Design review of a minibinder against a Streptosporangiales N-acetyltransferase

A phenylalanine in the N-terminal loop of the target, an N-acetyltransferase from Streptosporangiales, lay against both helices of a 70-residue minibinder. Every structure and effect on binding described here was computed, and none was measured.

Target sequence: MTLFFPYLETKRIRLVPAAEQDARILYGLLLRLGMASLPTLDEFMKATAGGVAARFLVQRQDDGETVGYSSLHQMVPAAGHVEAGIYLDPEHIRSGLGAEASTLTLNYAFATWNVRKVYFQTTEASFDDFGPLLDVLTKEAVLPNHVFFRGRLWDVHIYAVYREEWEQTGETFVSRLALRRDP

Starting binder: MLTFKERFRAFLIALRFAVAMLAEKVRRVRRRRRRRGDDDDDDREIRRLYREYMRIMRRIVRNFLRQLRR

Folding the sequences together gives this model.
């Protein structure tokens, strides 16, 4: 049963289209997250100028503050997969907003394209931000000591959500997080 | 369960988002065209983007209508 709809809001956040120049916002987030080996801003902007399937700003509903950035990239239609990247300002880590942004982004991909899976890379530093989403993740790989930030090396974990799993549970996640407004 | 009003709001937001995404992708192609001064491949890409986003918008409408039957 394919009932996917590209919901773009929760009670606390919304996804809005990011322009190409909004990659500056992502660069700032990566710096605040402690990424030590970033190229210059000019080099970063050139490297990220290529087409992606979607770019989003993550904005707070209350005041419109941009609290994060997400993207869908590395779209391979013939193989039916796309990569998601979700980045939050460190001030919002452990707030649950990461799970909300991830839920909206995953759902957008499945609702918009005929992809069979959405995958993403994360580190141990971010596991707590997924909350209930951990129950639908399939671990596909671990790359030991693969990235350096905040003064240390971290393992990179590659997770996927499959369309079949999302068809069973995704509407529940979206409904709980996104859609009921209080009076 | 979502009310009709909540589903309709989400539907309108989804359509507006699709239009905004198309517009941004077209702007990116046009910025690239200005830097290079070449036009024929960029026109084909813009037409491809319009076709892609018409398909996306039709899917949004179809899925909204299917939700009404639930």
């Amino acid at each position: 049963m394919t009932l996917f709809f590209p919901y773009l809001e929760t009670k606390r956040i919304r996804l809005v289209p990011a322009a190409e120049q909004d990659a500056r916002i992502l660069y700032g987030l990566l710096l605040r997250l402690g990424m030590a080996s970033l190229p210059t801003l000019d080099e970063f902007m050139k490297a990220t100028a290529g087409g992606v399937a979607a770019r989003f700003l993550v904005q707070r509903q209350d005041d419109g503050e941009t609290v994060g950035y997400s993207s869908l990239h590395q779209m391979v239609p013939a193989a039916g997969h796309v990569e998601a990247g979700i980045y939050l300002d460190p001030e919002h880590i452990r707030s649950g907003l990461g799970a909300e942004a991830s839920t909206l982004t995953l759902n957008y991909a499945f609702a918009t394209w005929n992809v069979r899976k959405v995958y993403f890379q994360t580190t141990e530093a971010s596991f707590d931000d997924f909350g209930p989403l951990l129950d639908v993740l399939t671990k596909e790989a671990v790359l030991p000591n693969h990235v350096f930030f905040r003064g240390r090396l971290w393992d990179v974990h590659i997770y996927a959500v499959y369309r079949e799993e999302w068809e069973q549970t995704g509407e529940t996640f979206v409904s709980r997080l996104a859609l009921r407004r209080d009076p | 369960m979502l009310t009709f009003k909540e589903r309709f709001r989400a539907f309108l937001i989804a359509l507006r988002f699709a239009v905004a995404m198309l517009a941004e992708k077209v702007r990116r192609v046009r910025r690239r065209r200005r830097r290079r001064g070449d036009d024929d491949d960029d026109d084909r890409e813009i037409r491809r983007l319009y076709r892609e986003y018409m398909r996306i918008m039709r899917r949004i409408v179809r899925n909204f209508l299917r939700q009404l039957r639930r």

That phenylalanine was target F5. The binder's first helix ran from it past target L8, P17 and Y108 to E20, while the second covered target P6, T112 and W113. Each candidate was made from the best design so far, and only improvements were kept.

The first candidate was A18→H + I60→T. Binder A18, in the first helix, had no lasting target contact, and I60, in the second, rested on target F5 and P6. The predicted result for binding was a gain, and both substitutions were kept. H18 lay against target Y108 and hydrogen-bonded to it, while T60 retained the isoleucine's partners. The new bond may have helped, but neither change was tested alone.

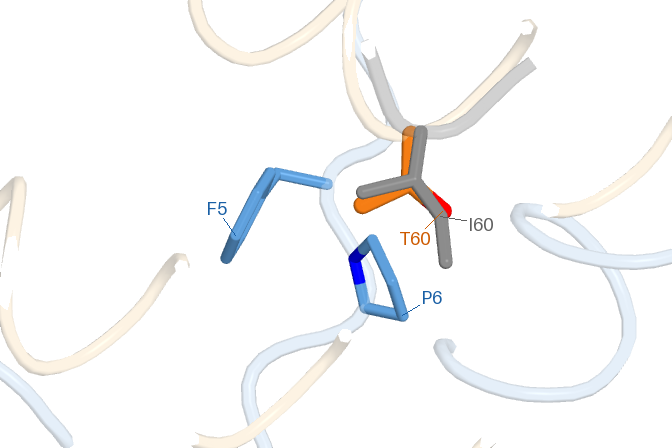
I60→T beside target F5 and P6, with the old side chain gray, the new one orange and target residues blue. The close-ups each come from a single predicted structure, whose polar contacts are dashed; the description keeps to bonds found in a majority of the models.

M21→H replaced a first-helix methionine that touched target A54. For modelled binding, it was very harmful. The histidine met target P17 and A54 and hydrogen-bonded to Y108 and the R55 backbone. Those bonds may not have repaid the cost of burying a rigid, polar ring in place of a flexible, nonpolar chain.

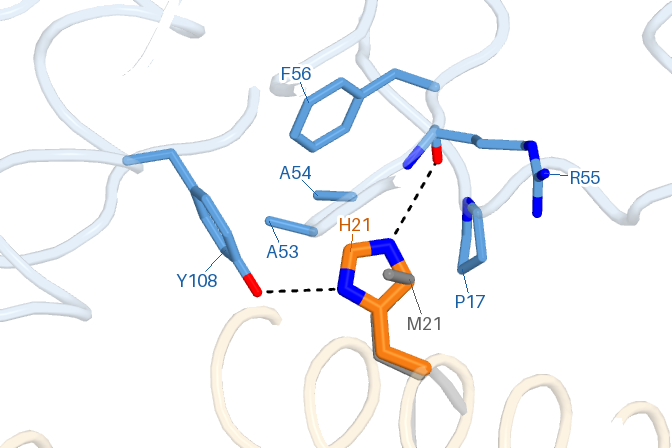
M21→H among target P17, A54, R55 and Y108.

E6→D shortened a first-helix glutamate that grazed target R181. With it, engagement of the target was predicted to be impaired. The aspartate only brushed target L179, and such faint contacts did not explain the loss.

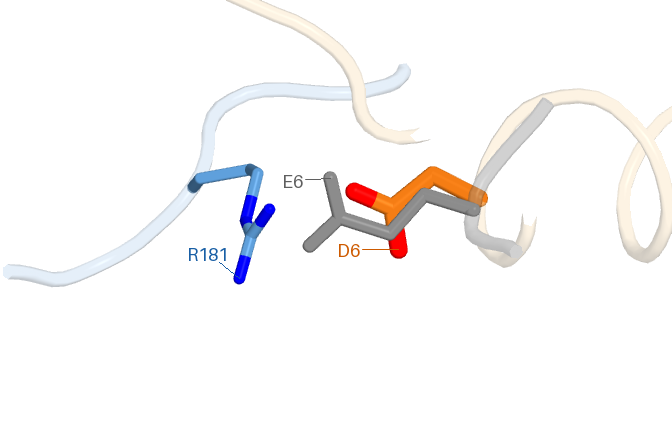
E6→D near target R181.

R70→N changed the binder's C-terminal residue, which lay on target L3 and formed a salt bridge with E171. The variant's predicted affinity decreased. Asparagine held neither partner, and binder R66 also left target L3. The shorter, neutral side chain probably lacked the reach and charge to secure this end.

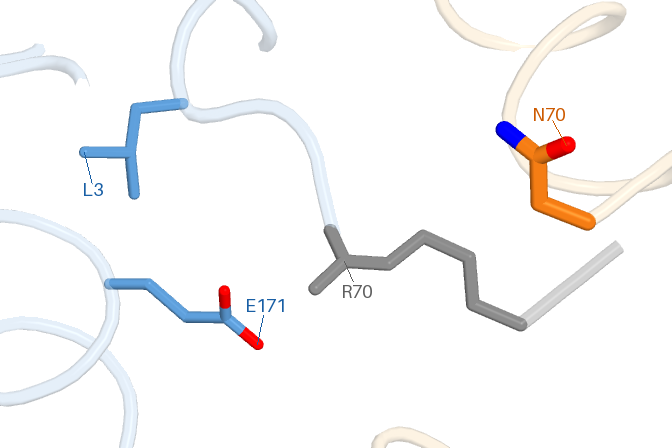
R70→N with target L3 and E171.

A10→V enlarged a first-helix alanine set against target F5 and Y7. The complex was expected to be far less stable. Valine kept both partners and binder A14 reached target P6, but binder Q67 lost its hydrogen bond to target Y7. Branching so near the backbone may have disturbed the fit against this loop.

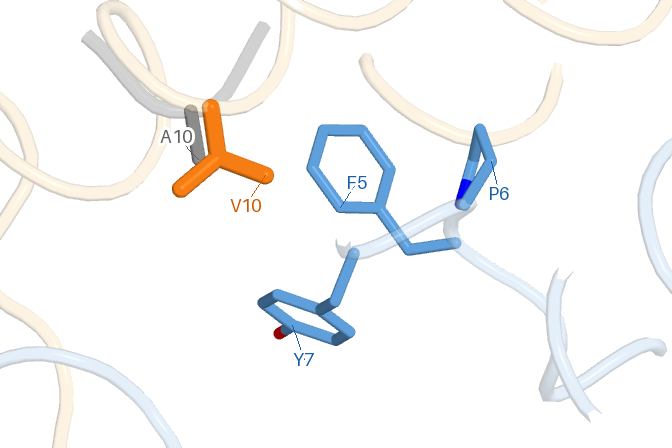
A10→V against target F5, P6 and Y7.

T60→R + R70→W altered the threonine on target F5 and P6 and the arginine on target L3 and E171. Applied to the best design so far, the pair strongly disfavored modelled binding. The binder could not be placed reliably, so its new contacts were unknown. Crowding at position 60 and loss of the terminal salt bridge were both plausible causes.

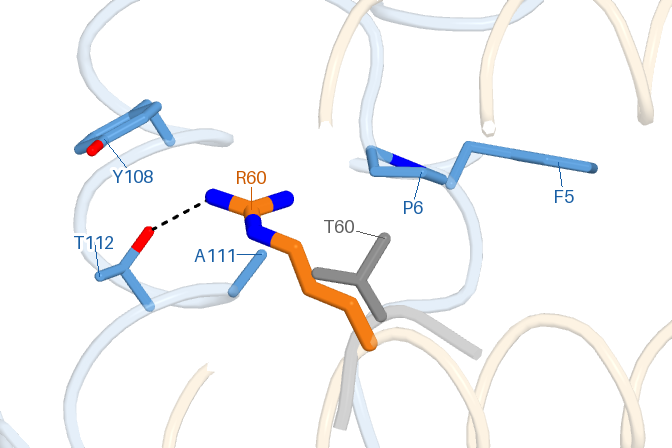
T60→R near target F5, P6, Y108 and T112.

Q67→R replaced the second-helix glutamine that hydrogen-bonded to target Y7. The computed verdict on binding was a loss. Arginine instead touched target F5, bonded to the L3 backbone and paired with E171. This suggested that the bond to target Y7 was worth more than its replacements.

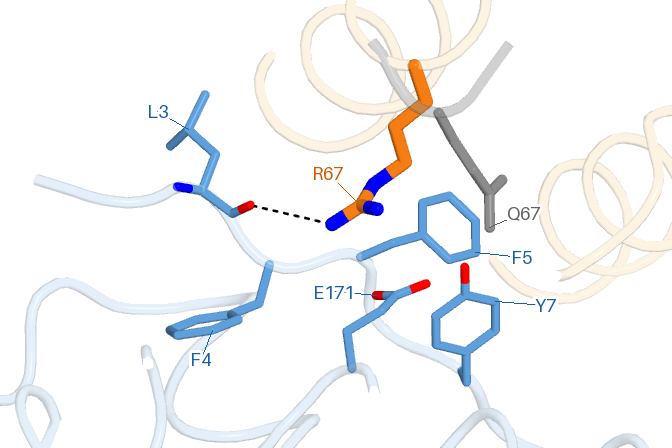
Q67→R among target L3, F5, Y7 and E171.

F17→D + R59→M changed both helices. Binder F17 sat among target L8, V16, P17, F56 and Y108, and binder R59 lay near the like-charged target R163. The pair was severely harmful to predicted binding, and no trustworthy arrangement of the complex emerged. A carboxylate in that nonpolar patch was the likelier cause, though the two effects were not separated.

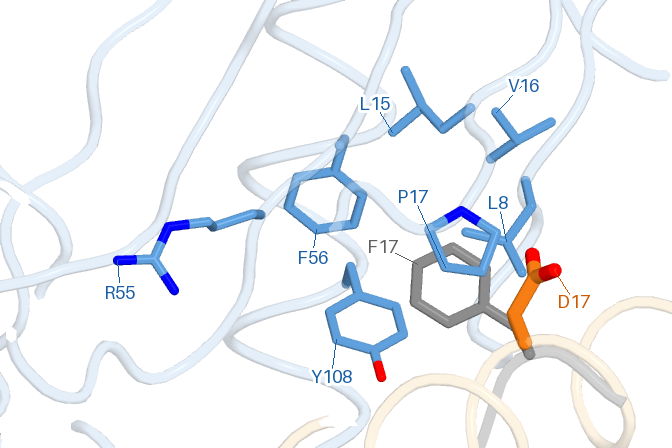
F17→D, laid onto the earlier design's pose, among target L8, V16, P17, F56 and Y108.

F17→T put threonine in place of the same ring, in the patch around target L8 and F56. Engagement was predicted to be enhanced, and the substitution was carried forward. T17 touched target L8, P17 and Y108, while binder M21 gained target F56. A small, uncharged residue may have let the helix settle without burying a charge.

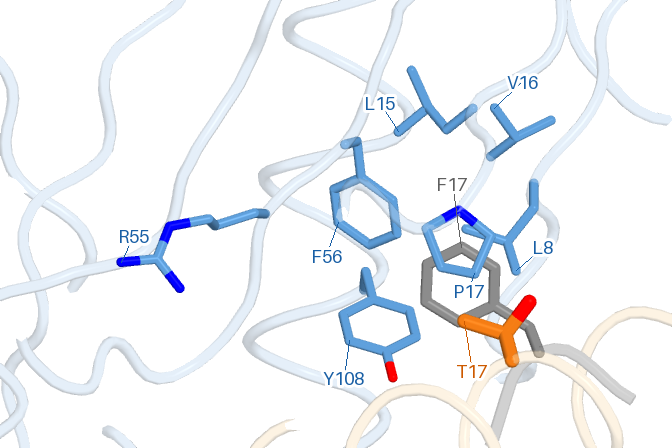
F17→T among target L8, V16, P17, F56 and Y108.

R28→F exchanged a first-helix arginine lying over target G50 and G51. Computed affinity was roughly maintained, so arginine stayed. The ring rested on target A49 and G50, apparently trading one shallow loop contact for another.

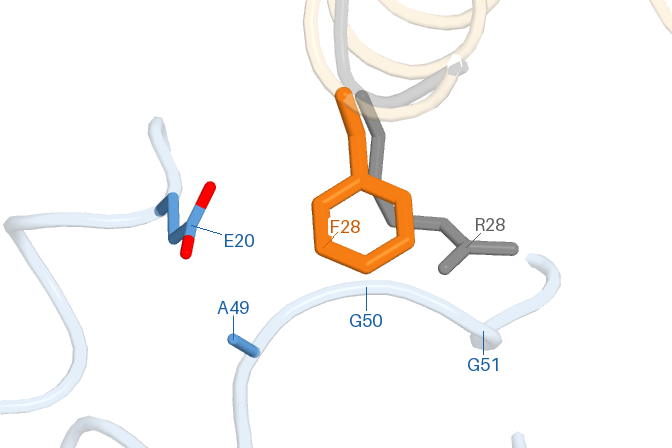
R28→F beside target A49, G50 and G51.

F11→V + I13→A trimmed two first-helix residues, F11 on target F5 and I13 on target L8 and E9. The modelled complex was much less stable. V11 still met target F5, but A13 scarcely reached L8. New contacts from binder A14, T17 and E24 to target P6, F56 and E20, respectively, did not compensate. Lost nonpolar burial at either position, or both, was the probable reason.

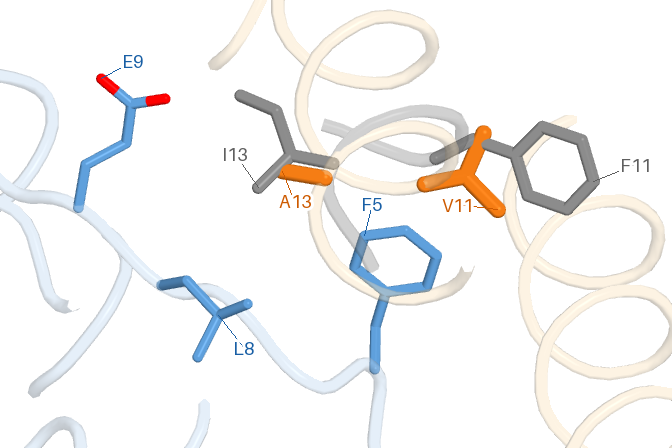
F11→V + I13→A with target F5, L8 and E9.

R31→K altered a first-helix arginine salt-bridged to target E20. In the prediction it was essentially binding-neutral, and it was not adopted. Lysine only skimmed target E20, suggesting that this peripheral bridge contributed little.

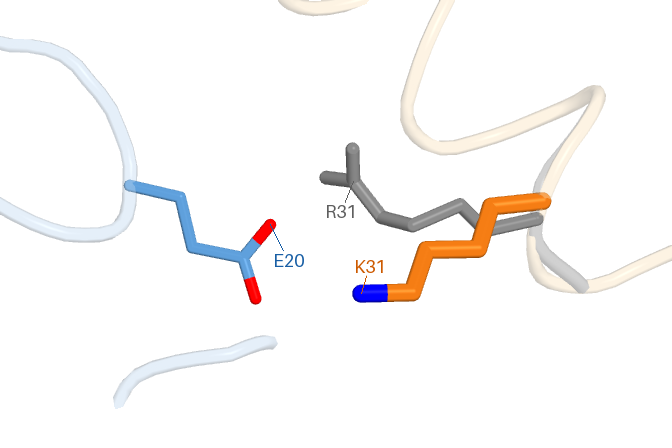
R31→K near target E20.

L2→F + E24→D changed a loop leucine on target Y7 and L179, and a first-helix glutamate that bonded to the backbone of target E20 while near its negative charge. The binding prediction showed no real change, and neither was kept. F2 added target A178, and D24 retained the backbone bond and touched target A19. Binder M21 gained target Y108 while binder T60 lost target P6, so small effects may have cancelled.

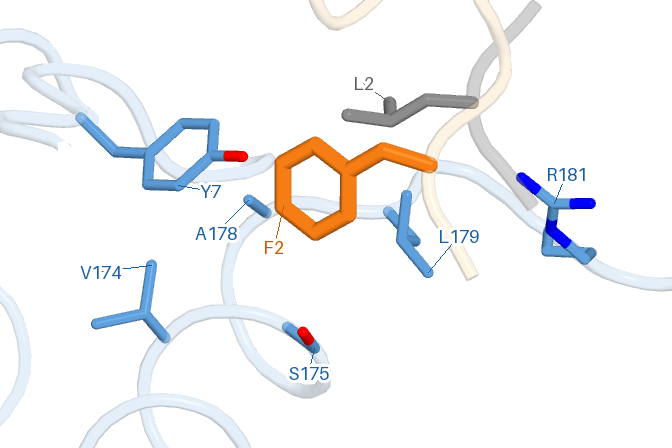
L2→F among target Y7, A178 and L179.

A10→H + R28→E replaced the alanine on target F5 and Y7 and the arginine over target G50 and G51. For predicted binding the pair was largely inconsequential, and it was set aside. H10 touched only target Y7, and E28 formed a salt bridge with target R55 but lay against the like-charged E20. Binder L2, T17 and I56 lost target Y7, Y108 and W113, respectively. The bridge may have masked a cost, or position 10 may tolerate histidine better than branched valine.

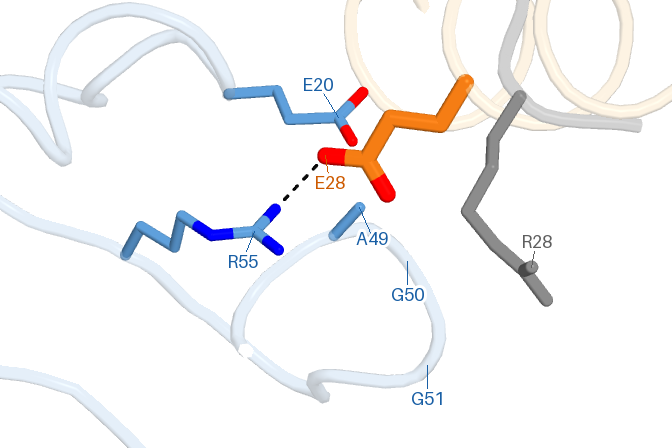
R28→E with target E20, G50, G51 and R55.

N63→A shortened a second-helix asparagine in glancing contact with target F4 and F5. The complex was predicted to be more stable, and the substitution was kept. Alanine nestled against target L3 and F5, binder R66 bonded to the target L3 backbone, and binder M1 and E6 engaged target R181. A small, helix-favoring residue probably allowed a closer approach to the loop.

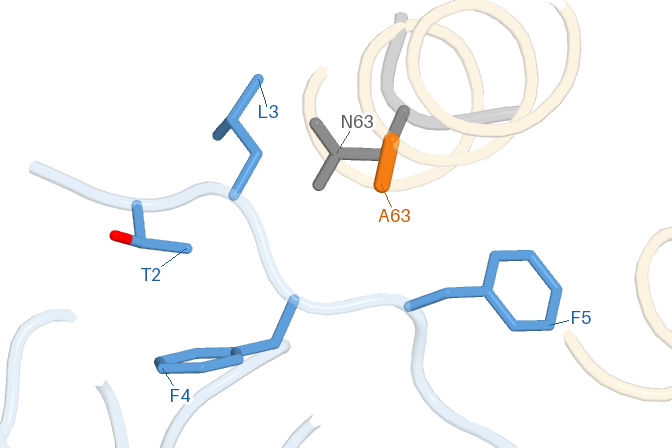
N63→A beside target L3, F4 and F5.

The best design overall carried F17→T + A18→H + I60→T + N63→A. Its predicted binding was far better than that of the start, and its interface was modelled with confidence.

Final binder: MLTFKERFRAFLIALRTHVAMLAEKVRRVRRRRRRRGDDDDDDREIRRLYREYMRIMRRTVRAFLRQLRR

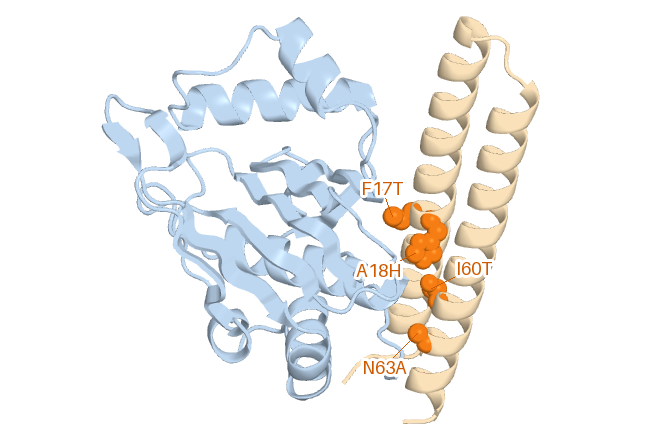
The final complex, with the target pale blue, the binder pale orange and side chains that differ from the start as orange spheres.

The predictions favored a close, mostly nonpolar fit along target L3 to L8. On the binder this meant alanine at 10 and 63, and bulky hydrophobic residues at 11 and 13, which were tested only together. Around target P17, F56 and Y108, they favored small, neutral threonine at binder position 17 and flexible methionine at 21, while histidine at 18 and threonine at 60 helped as a pair. The preferred polar links ran from binder Q67 to target Y7 and from binder R70 to target E171, with glutamate preferred over aspartate at 6. Binder positions 2, 24, 28 and 31 appeared more tolerant. The predictions argued against valine at 10, histidine at 21, arginine at 67, asparagine at 70 and shrinking 11 and 13 together. Less certainly, since each came with another substitution, they also argued against aspartate at 17 and arginine at 60.